The target is the bacterial co-chaperonin GroES: MSYDTNNMKLKPLGDHVIVKPITEDEITKSGIVLPDTIDKEKPEKGEVVAVGTGKLLDNGQSSKMSVKVGDKVMFKKYSPDEIKVDGVEYLIISESDILGILE

The starting antibody Fv, numbered sequentially along each chain: VH: QVQLQQSGAELMKPGASVKISCKATGYTFTDFNMAWVKQRPGHGLEWIGEIIPKNGKTNYNEKFKGKATFTADTSSNTAYMQLSSLTSEDSAVYYCAREIIVGALMDYWGQGTTLTVSS VL: DIQMTQTTSSLSASLGDRVTISCRASQDIDDDLNWYQQKPDGTVKLLIYYADELLSGVPSRFSGSGSGTDYSLTISNLEQEDIATYFCQQLYSLPLTFGGGTKLEIK

The predicted pose of the binder on its target:
Amino acid sequence: MSYDTNNMKLKPLGDHVIVKPITEDEITKSGIVLPDTIDKEKPEKGEVVAVGTGKLLDNGQSSKMSVKVGDKVMFKKYSPDEIKVDGVEYLIISESDILGILE
Amino acid sequence: QVQLQQSGAELMKPGASVKISCKATGYTFTDFNMAWVKQRPGHGLEWIGEIIPKNGKTNYNEKFKGKATFTADTSSNTAYMQLSSLTSEDSAVYYCAREIIVGALMDYWGQGTTLTVSS
Amino acid sequence: DIQMTQTTSSLSASLGDRVTISCRASQDIDDDLNWYQQKPDGTVKLLIYYADELLSGVPSRFSGSGSGTDYSLTISNLEQEDIATYFCQQLYSLPLTFGGGTKLEIK
Repeated sequence: MSYDTNNMKLKPLGDHVIVKPITEDEITKSGIVLPDTIDKEKPEKGEVVAVGTGKLLDNGQSSKMSVKVGDKVMFKKYSPDEIKVDGVEYLIISESDILGILE
Repeated sequence: QVQLQQSGAELMKPGASVKISCKATGYTFTDFNMAWVKQRPGHGLEWIGEIIPKNGKTNYNEKFKGKATFTADTSSNTAYMQLSSLTSEDSAVYYCAREIIVGALMDYWGQGTTLTVSS
Repeated sequence: DIQMTQTTSSLSASLGDRVTISCRASQDIDDDLNWYQQKPDGTVKLLIYYADELLSGVPSRFSGSGSGTDYSLTISNLEQEDIATYFCQQLYSLPLTFGGGTKLEIK
């Protein structure tokens, strides 16, 4: 999914989180991308850039999300949804895909 | 660490132009927008607009169209704001701020650049 | 343009106090409100986004509340480092606009 925001915001719904993947590839000074060894089971890393409102609870309130914008997180590789906003790629993942917060 | 380093203070005469730089380190420059904000005593903070370094697109507050021009150099990870036809009303501190594209949140700010326009 | 009003321009409080800073929008902004801290040296930091969400790394003594047109920033257990000017900012529509600021001083 690709999107020109023109200053519009994208807010995830429910327990969804938008992350900016942190690439492990080393980009050289000339911009050449070095080959990387693909490990399908290695967790991916990313920075949280948007957090959903939480799941609606039986008491009418939304559940509290366990991550915040600015958190660096680990999550399962090949999360299902990629989006592109103004030429930048993001992942939309559920909170349950997040394995931990890096600190 | 995310850091935005702005160019130093400027003393300018009316009618001149000035270019303020904002060098980004500690993150992928093209993955975030860059916003510019003006602060004058007694006038608070004013959003001037933003640039999208990935594609060069700009959005200006209508109040600053014709006054401010944004550019970005992705080879040096530096955003620029040019202010033209300077008047005393342009005397202010100017900030650049990194903006998270999907949330429009200005999460890291430069140290500010003081511009003084006097005759 | 949406006008953001912080009617209190300055506020004095003692260390350890709980202080509340108010912000009012000229229309409903659907919780699209941020709070920023500007230290006396000019350093600006985002504290709270979407009215009540803390940015990662911000101390939990800061909290945000409100809805519609009326919003508040609360600082509990005031510390010396909290001396700053606090600005609200709407992100509901362009142009983005800020409140006039509330300067917090320790008496």

All structures and effects on binding described here are computed predictions, not laboratory measurements.

## Mutant 1: light-chain D32E

For light-chain D32E, predicted affinity is about the same as for the starting design. In CDR-L1, D32 forms salt bridges with target K9 and K11. The longer glutamate keeps only the bridge to K9, and heavy-chain N59 loses its hydrogen bond to target N7. Keeping the negative charge seems to be enough here, but with no gain, D32 stays.

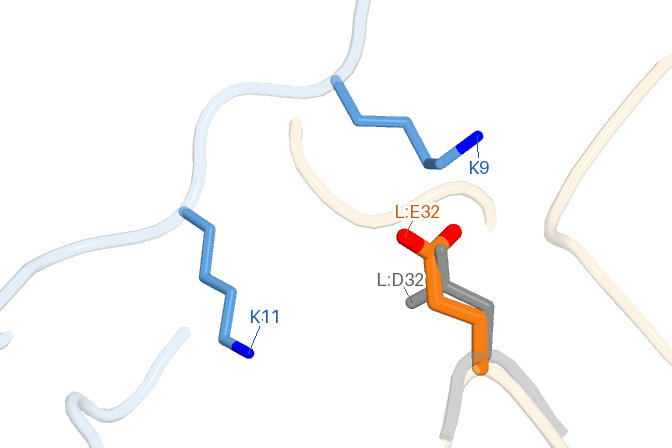
Light-chain D32E beside target K9 and K11, with the old side chain gray, the new one orange and target residues blue. Here and below, any dashes link polar atoms that lie close in one sampled model; the discussion ignores those that don't recur across predictions.

## Mutant 2: light-chain L91T

With light-chain L91T, the binder is expected to bind less tightly. L91, in CDR-L3, rests against target K9 and hydrogen-bonds to it through its own backbone. The mutant cannot be placed reliably on the target, so its contacts are unknown. A short, beta-branched threonine may support that loop geometry less well, and leucine is kept.

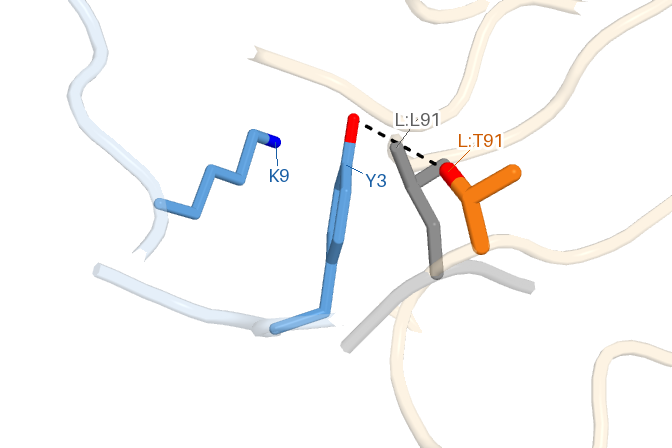
Light-chain L91T with target Y3 and K9.

## Mutant 3: light-chain D32Y

With light-chain D32Y in place, the binder is predicted to underperform the starting design, and no dependable binding mode emerges. Unlike glutamate, tyrosine gives up the charge that pairs with target K9 and K11. That loss, perhaps along with the added bulk, is the likely cause, so D32 remains.

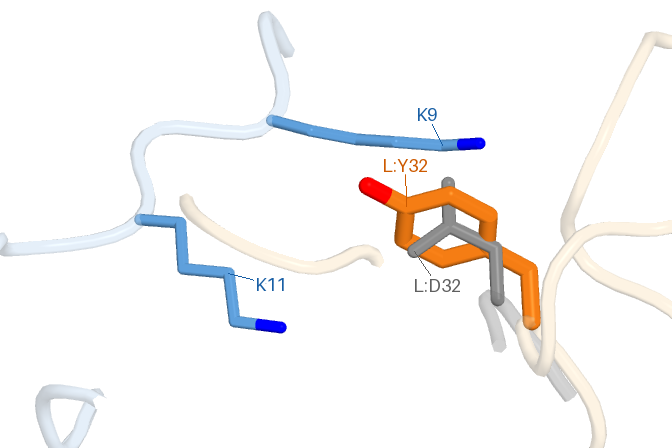
Light-chain D32Y with target K9 and K11.

## Mutant 4: heavy-chain I101W + light-chain L91E

Predicted affinity declines with heavy-chain I101W + light-chain L91E. I101, in CDR-H3, makes hydrophobic contact with target V85 and V88, while L91 lies against target K9. Tryptophan may be too large, and glutamate may be a poor substitute for leucine even beside a lysine. The modelled complex is too uncertain to tell, and neither mutation is isolated. Both are dropped.

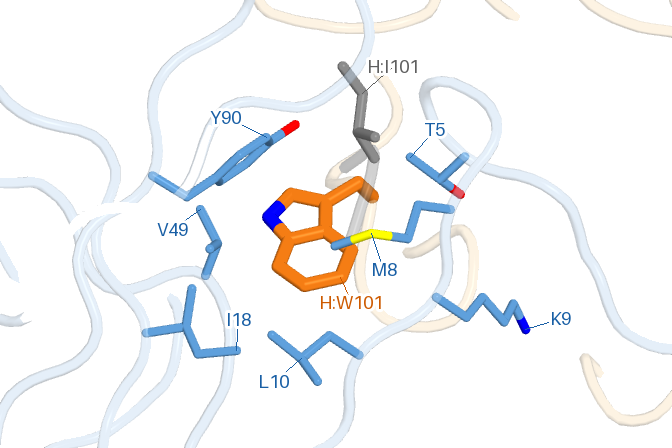
Heavy-chain I101W with target residues including K9, L10, V49 and Y90.

## Mutant 5: heavy-chain V102P

Heavy-chain V102P is expected to weaken binding. In CDR-H3, V102 nestles against target V49, V85 and Y90 and forms a main-chain hydrogen bond with target L10. Proline has no amide hydrogen and restricts the backbone, so it could disrupt both the bond and the fit. There is no trustworthy structure to confirm this, and valine stays.

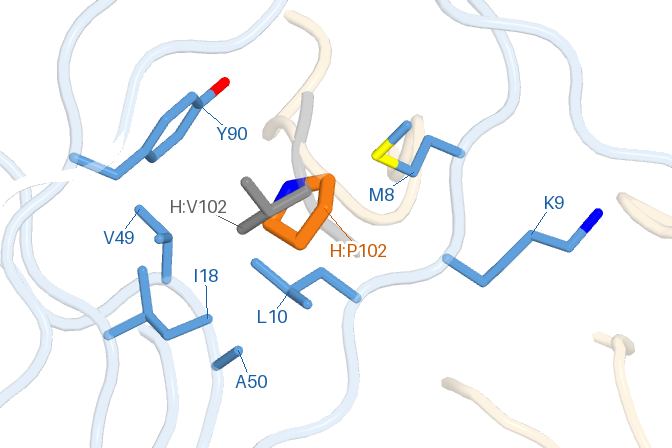
Heavy-chain V102P with target residues including L10, V49 and Y90.

## Mutant 6: heavy-chain I101S

Carrying heavy-chain I101S, the binder falls behind the starting design in the predictions. Its position on the target is unresolved, but a small polar serine probably cannot cover target V85 and V88 as isoleucine does. As a single mutation, this is direct evidence that I101 matters, and it is retained.

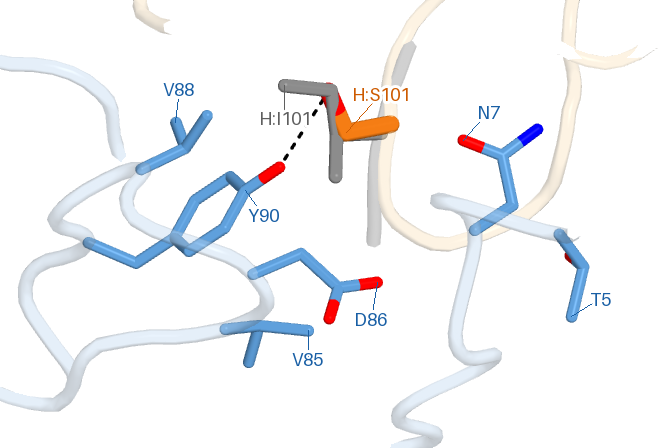
Heavy-chain I101S with target residues including V85, D86 and V88.

## Mutant 7: heavy-chain I52N

With heavy-chain I52N, predicted affinity improves on the starting design. In CDR-H2, I52 simply leans on target D86, whereas asparagine hydrogen-bonds to the backbone of that residue. An amide plausibly suits this polar loop better than a hydrocarbon, enough to offset heavy-chain I101 losing touch with target V85. This becomes the best design so far.

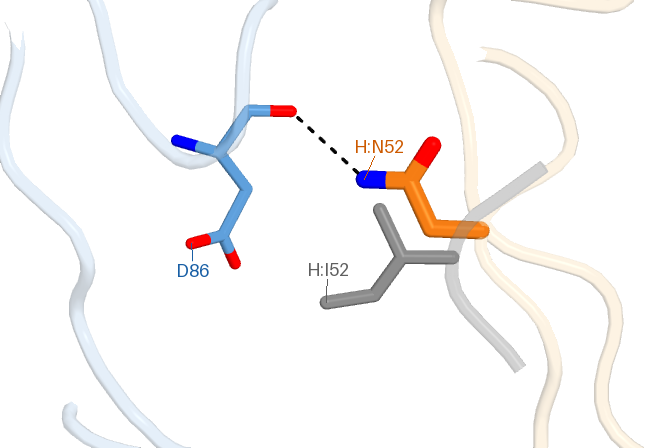
Heavy-chain I52N with target D86.

## Mutant 8: light-chain L91F

With light-chain L91F added, the binder is expected to bind less tightly than the best design so far. Phenylalanine lies against target K9, but the backbone hydrogen bond to that lysine disappears. A new contact between light-chain L94 and target Y3 does not compensate. Since threonine also fares poorly, leucine's particular size and shape may be what positions this backbone. L91 is kept.

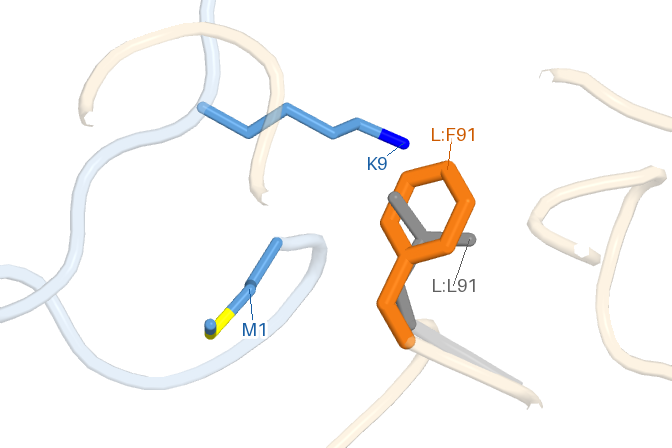
Light-chain L91F with target M1 and K9.

## Mutant 9: heavy-chain K54L + G103N

With heavy-chain K54L + G103N in place, the binder is predicted to outperform the best design so far. In CDR-H2, K54 touches target G87 and hydrogen-bonds to its backbone. Leucine trades that bond for nonpolar contact extending to target V88. In CDR-H3, G103 only grazes target K9, while asparagine supplies a side chain that hydrogen-bonds to the backbone of target V49.

Nearby, heavy-chain N55 gains a hydrogen bond to the target D86 backbone and I101 regains target V85, although V102 loses target V49. Either mutation could account for the gain, and both are carried forward.

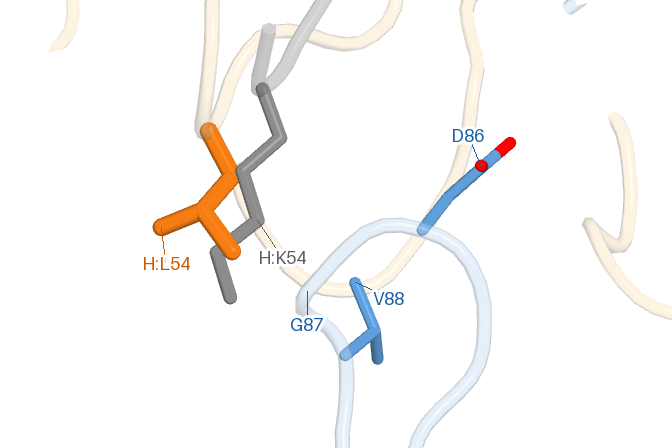
Heavy-chain K54L with target D86, G87 and V88.

## Mutant 10: light-chain L96Y

Light-chain L96Y leaves predicted affinity essentially unchanged. L96, in CDR-L3, has no consistent contact with the target, and the larger tyrosine only brushes target K9. The position seems too peripheral for the ring to help, so the mutation is not adopted.

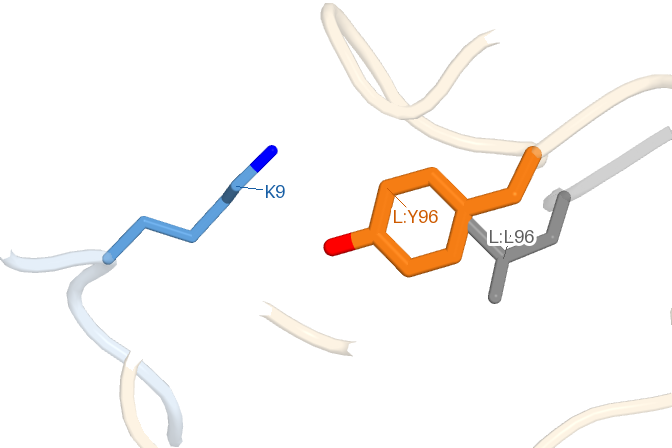
Light-chain L96Y with target K9.

## Mutant 11: heavy-chain V102D + light-chain D32W

With heavy-chain V102D + light-chain D32W, binding is expected to be much weaker, and no credible arrangement of the complex is found. Aspartate puts a charge where valine sits against target L10, V85 and Y90. Tryptophan removes the salt bridges to target K9 and K11. Both look unfavorable, but their shares of the damage cannot be separated, and neither is kept.

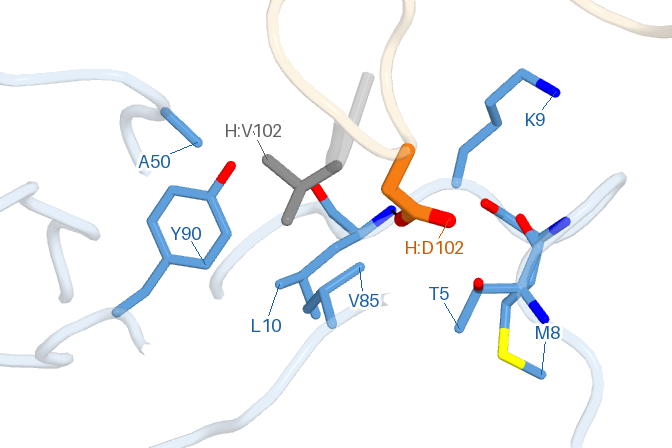
Heavy-chain V102D with target residues including L10, V85 and Y90.

## Mutant 12: heavy-chain D31Q

With heavy-chain D31Q, the binder is modelled as weaker than the best design so far. D31, in CDR-H1, touches target K20 and V88 and forms a salt bridge with K20. Glutamine still touches both and adds a backbone hydrogen bond to target Y90, but the salt bridge becomes a neutral hydrogen bond. The charge pair appears to be worth more than these replacements, so D31 stays.

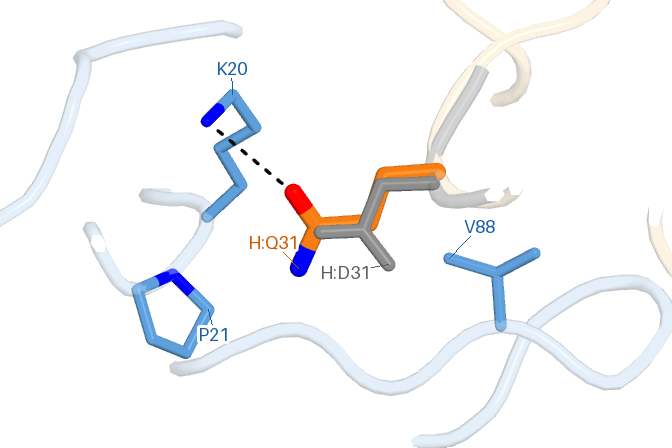
Heavy-chain D31Q with target K20, P21 and V88.

## Mutant 13: light-chain L94R

For light-chain L94R, predicted affinity is on a par with the best design so far. At this stage L94, in CDR-L3, only skims target D4, and arginine similarly skims target N7 without forming a salt bridge. Heavy-chain I101 picks up contact with target D86, to no evident benefit. The leucine is left in place.

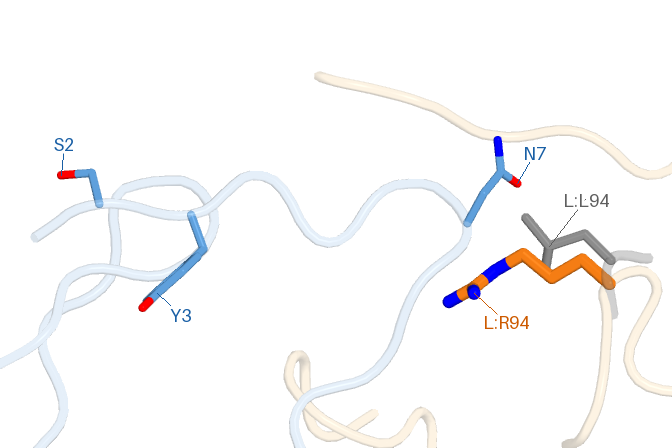
Light-chain L94R with target S2, Y3 and N7.

## Mutant 14: light-chain L55Y

With light-chain L55Y, the binder is expected to bind more tightly. In CDR-L2, L55 contacts target V69. Tyrosine keeps that contact and extends to target G70, while neighboring light-chain L54 now meets target K68. A flat ring can lie close to a glycine, and the broader coverage probably explains the gain. This is now the best design so far.

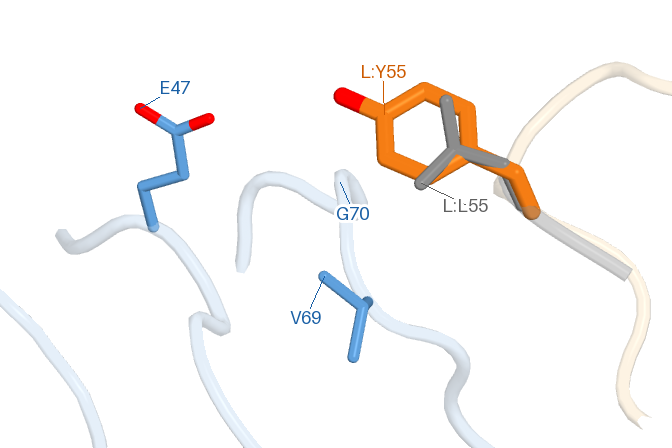
Light-chain L55Y with target E47, V69 and G70.

## Mutant 15: light-chain L96Y

With light-chain L96Y tried again, now alongside L55Y, the binder is predicted to match the best design so far. As before, leucine makes no lasting contact and tyrosine just reaches target K9. The same result in a second background suggests a tolerant position, and L96 stays.

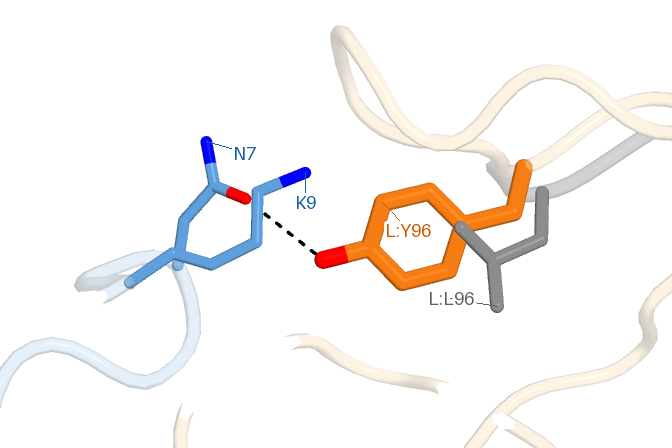
Light-chain L96Y with target N7 and K9.

## Mutant 16: heavy-chain I101T + N103E

Predicted affinity drops sharply with heavy-chain I101T + N103E. Where isoleucine sits against target V85 and V88, threonine makes only glancing contact with target V88 and Y90. Glutamate touches target A50 but loses asparagine's hydrogen bond to the target V49 backbone, perhaps because a carboxylate cannot act as a donor. Both losses may contribute, and neither mutation is adopted.

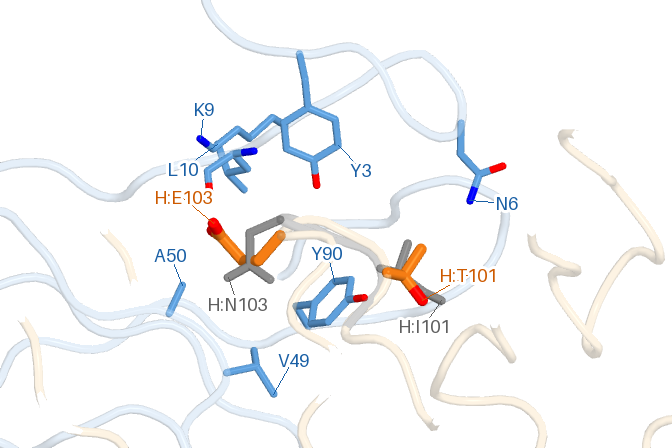
Heavy-chain I101T + N103E with target residues including V49, A50 and Y90.

## What GroES wants from a binder

The best design overall combines heavy-chain I52N + K54L + G103N with light-chain L55Y. It is predicted to bind far better than the starting design, though its modelled interface carries only moderate confidence.

Its sequence is: VH: QVQLQQSGAELMKPGASVKISCKATGYTFTDFNMAWVKQRPGHGLEWIGEINPLNGKTNYNEKFKGKATFTADTSSNTAYMQLSSLTSEDSAVYYCAREIIVNALMDYWGQGTTLTVSS VL: DIQMTQTTSSLSASLGDRVTISCRASQDIDDDLNWYQQKPDGTVKLLIYYADELYSGVPSRFSGSGSGTDYSLTISNLEQEDIATYFCQQLYSLPLTFGGGTKLEIK

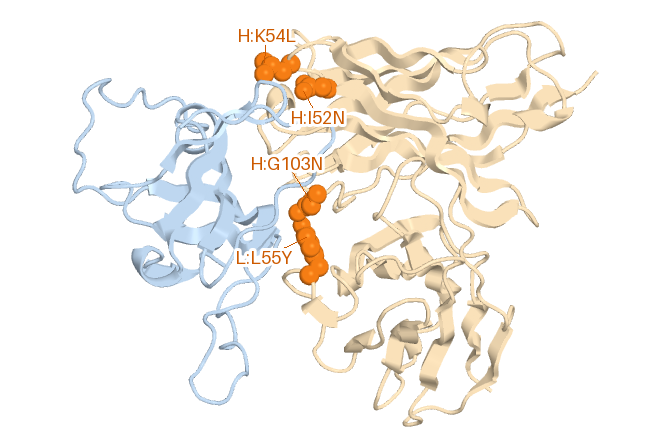
The whole final complex, with GroES pale blue, the binder pale orange and the side chains that differ from the start as orange spheres.

The predictions favor a hydrophobic center in CDR-H3, with heavy-chain I101 against target V85 and V88, and V102 against target L10, V85 and Y90, its backbone bonded to L10. Around this center, they favor amides that reach the target's backbone: heavy-chain N52 at D86 and N103 at V49. The evidence for N103 is shared with heavy-chain L54, which covers target G87 and V88.

The target's lysines are best met by acidic side chains, with heavy-chain D31 at K20 and an aspartate or glutamate at light-chain position 32 for K9. Leucine is preferred at light-chain 91, where the backbone bonds to target K9. Tyrosine is preferred at light-chain 55, over target V69 and G70, a stretch also held by light-chain Y49 and S56.

The predictions argue against removing those acidic charges, putting small polar residues at heavy-chain 101, placing proline or probably a charge at heavy-chain 102, and swapping light-chain L91 for a smaller or aromatic residue. The substitutions tried at light-chain 94 and 96 make little computed difference.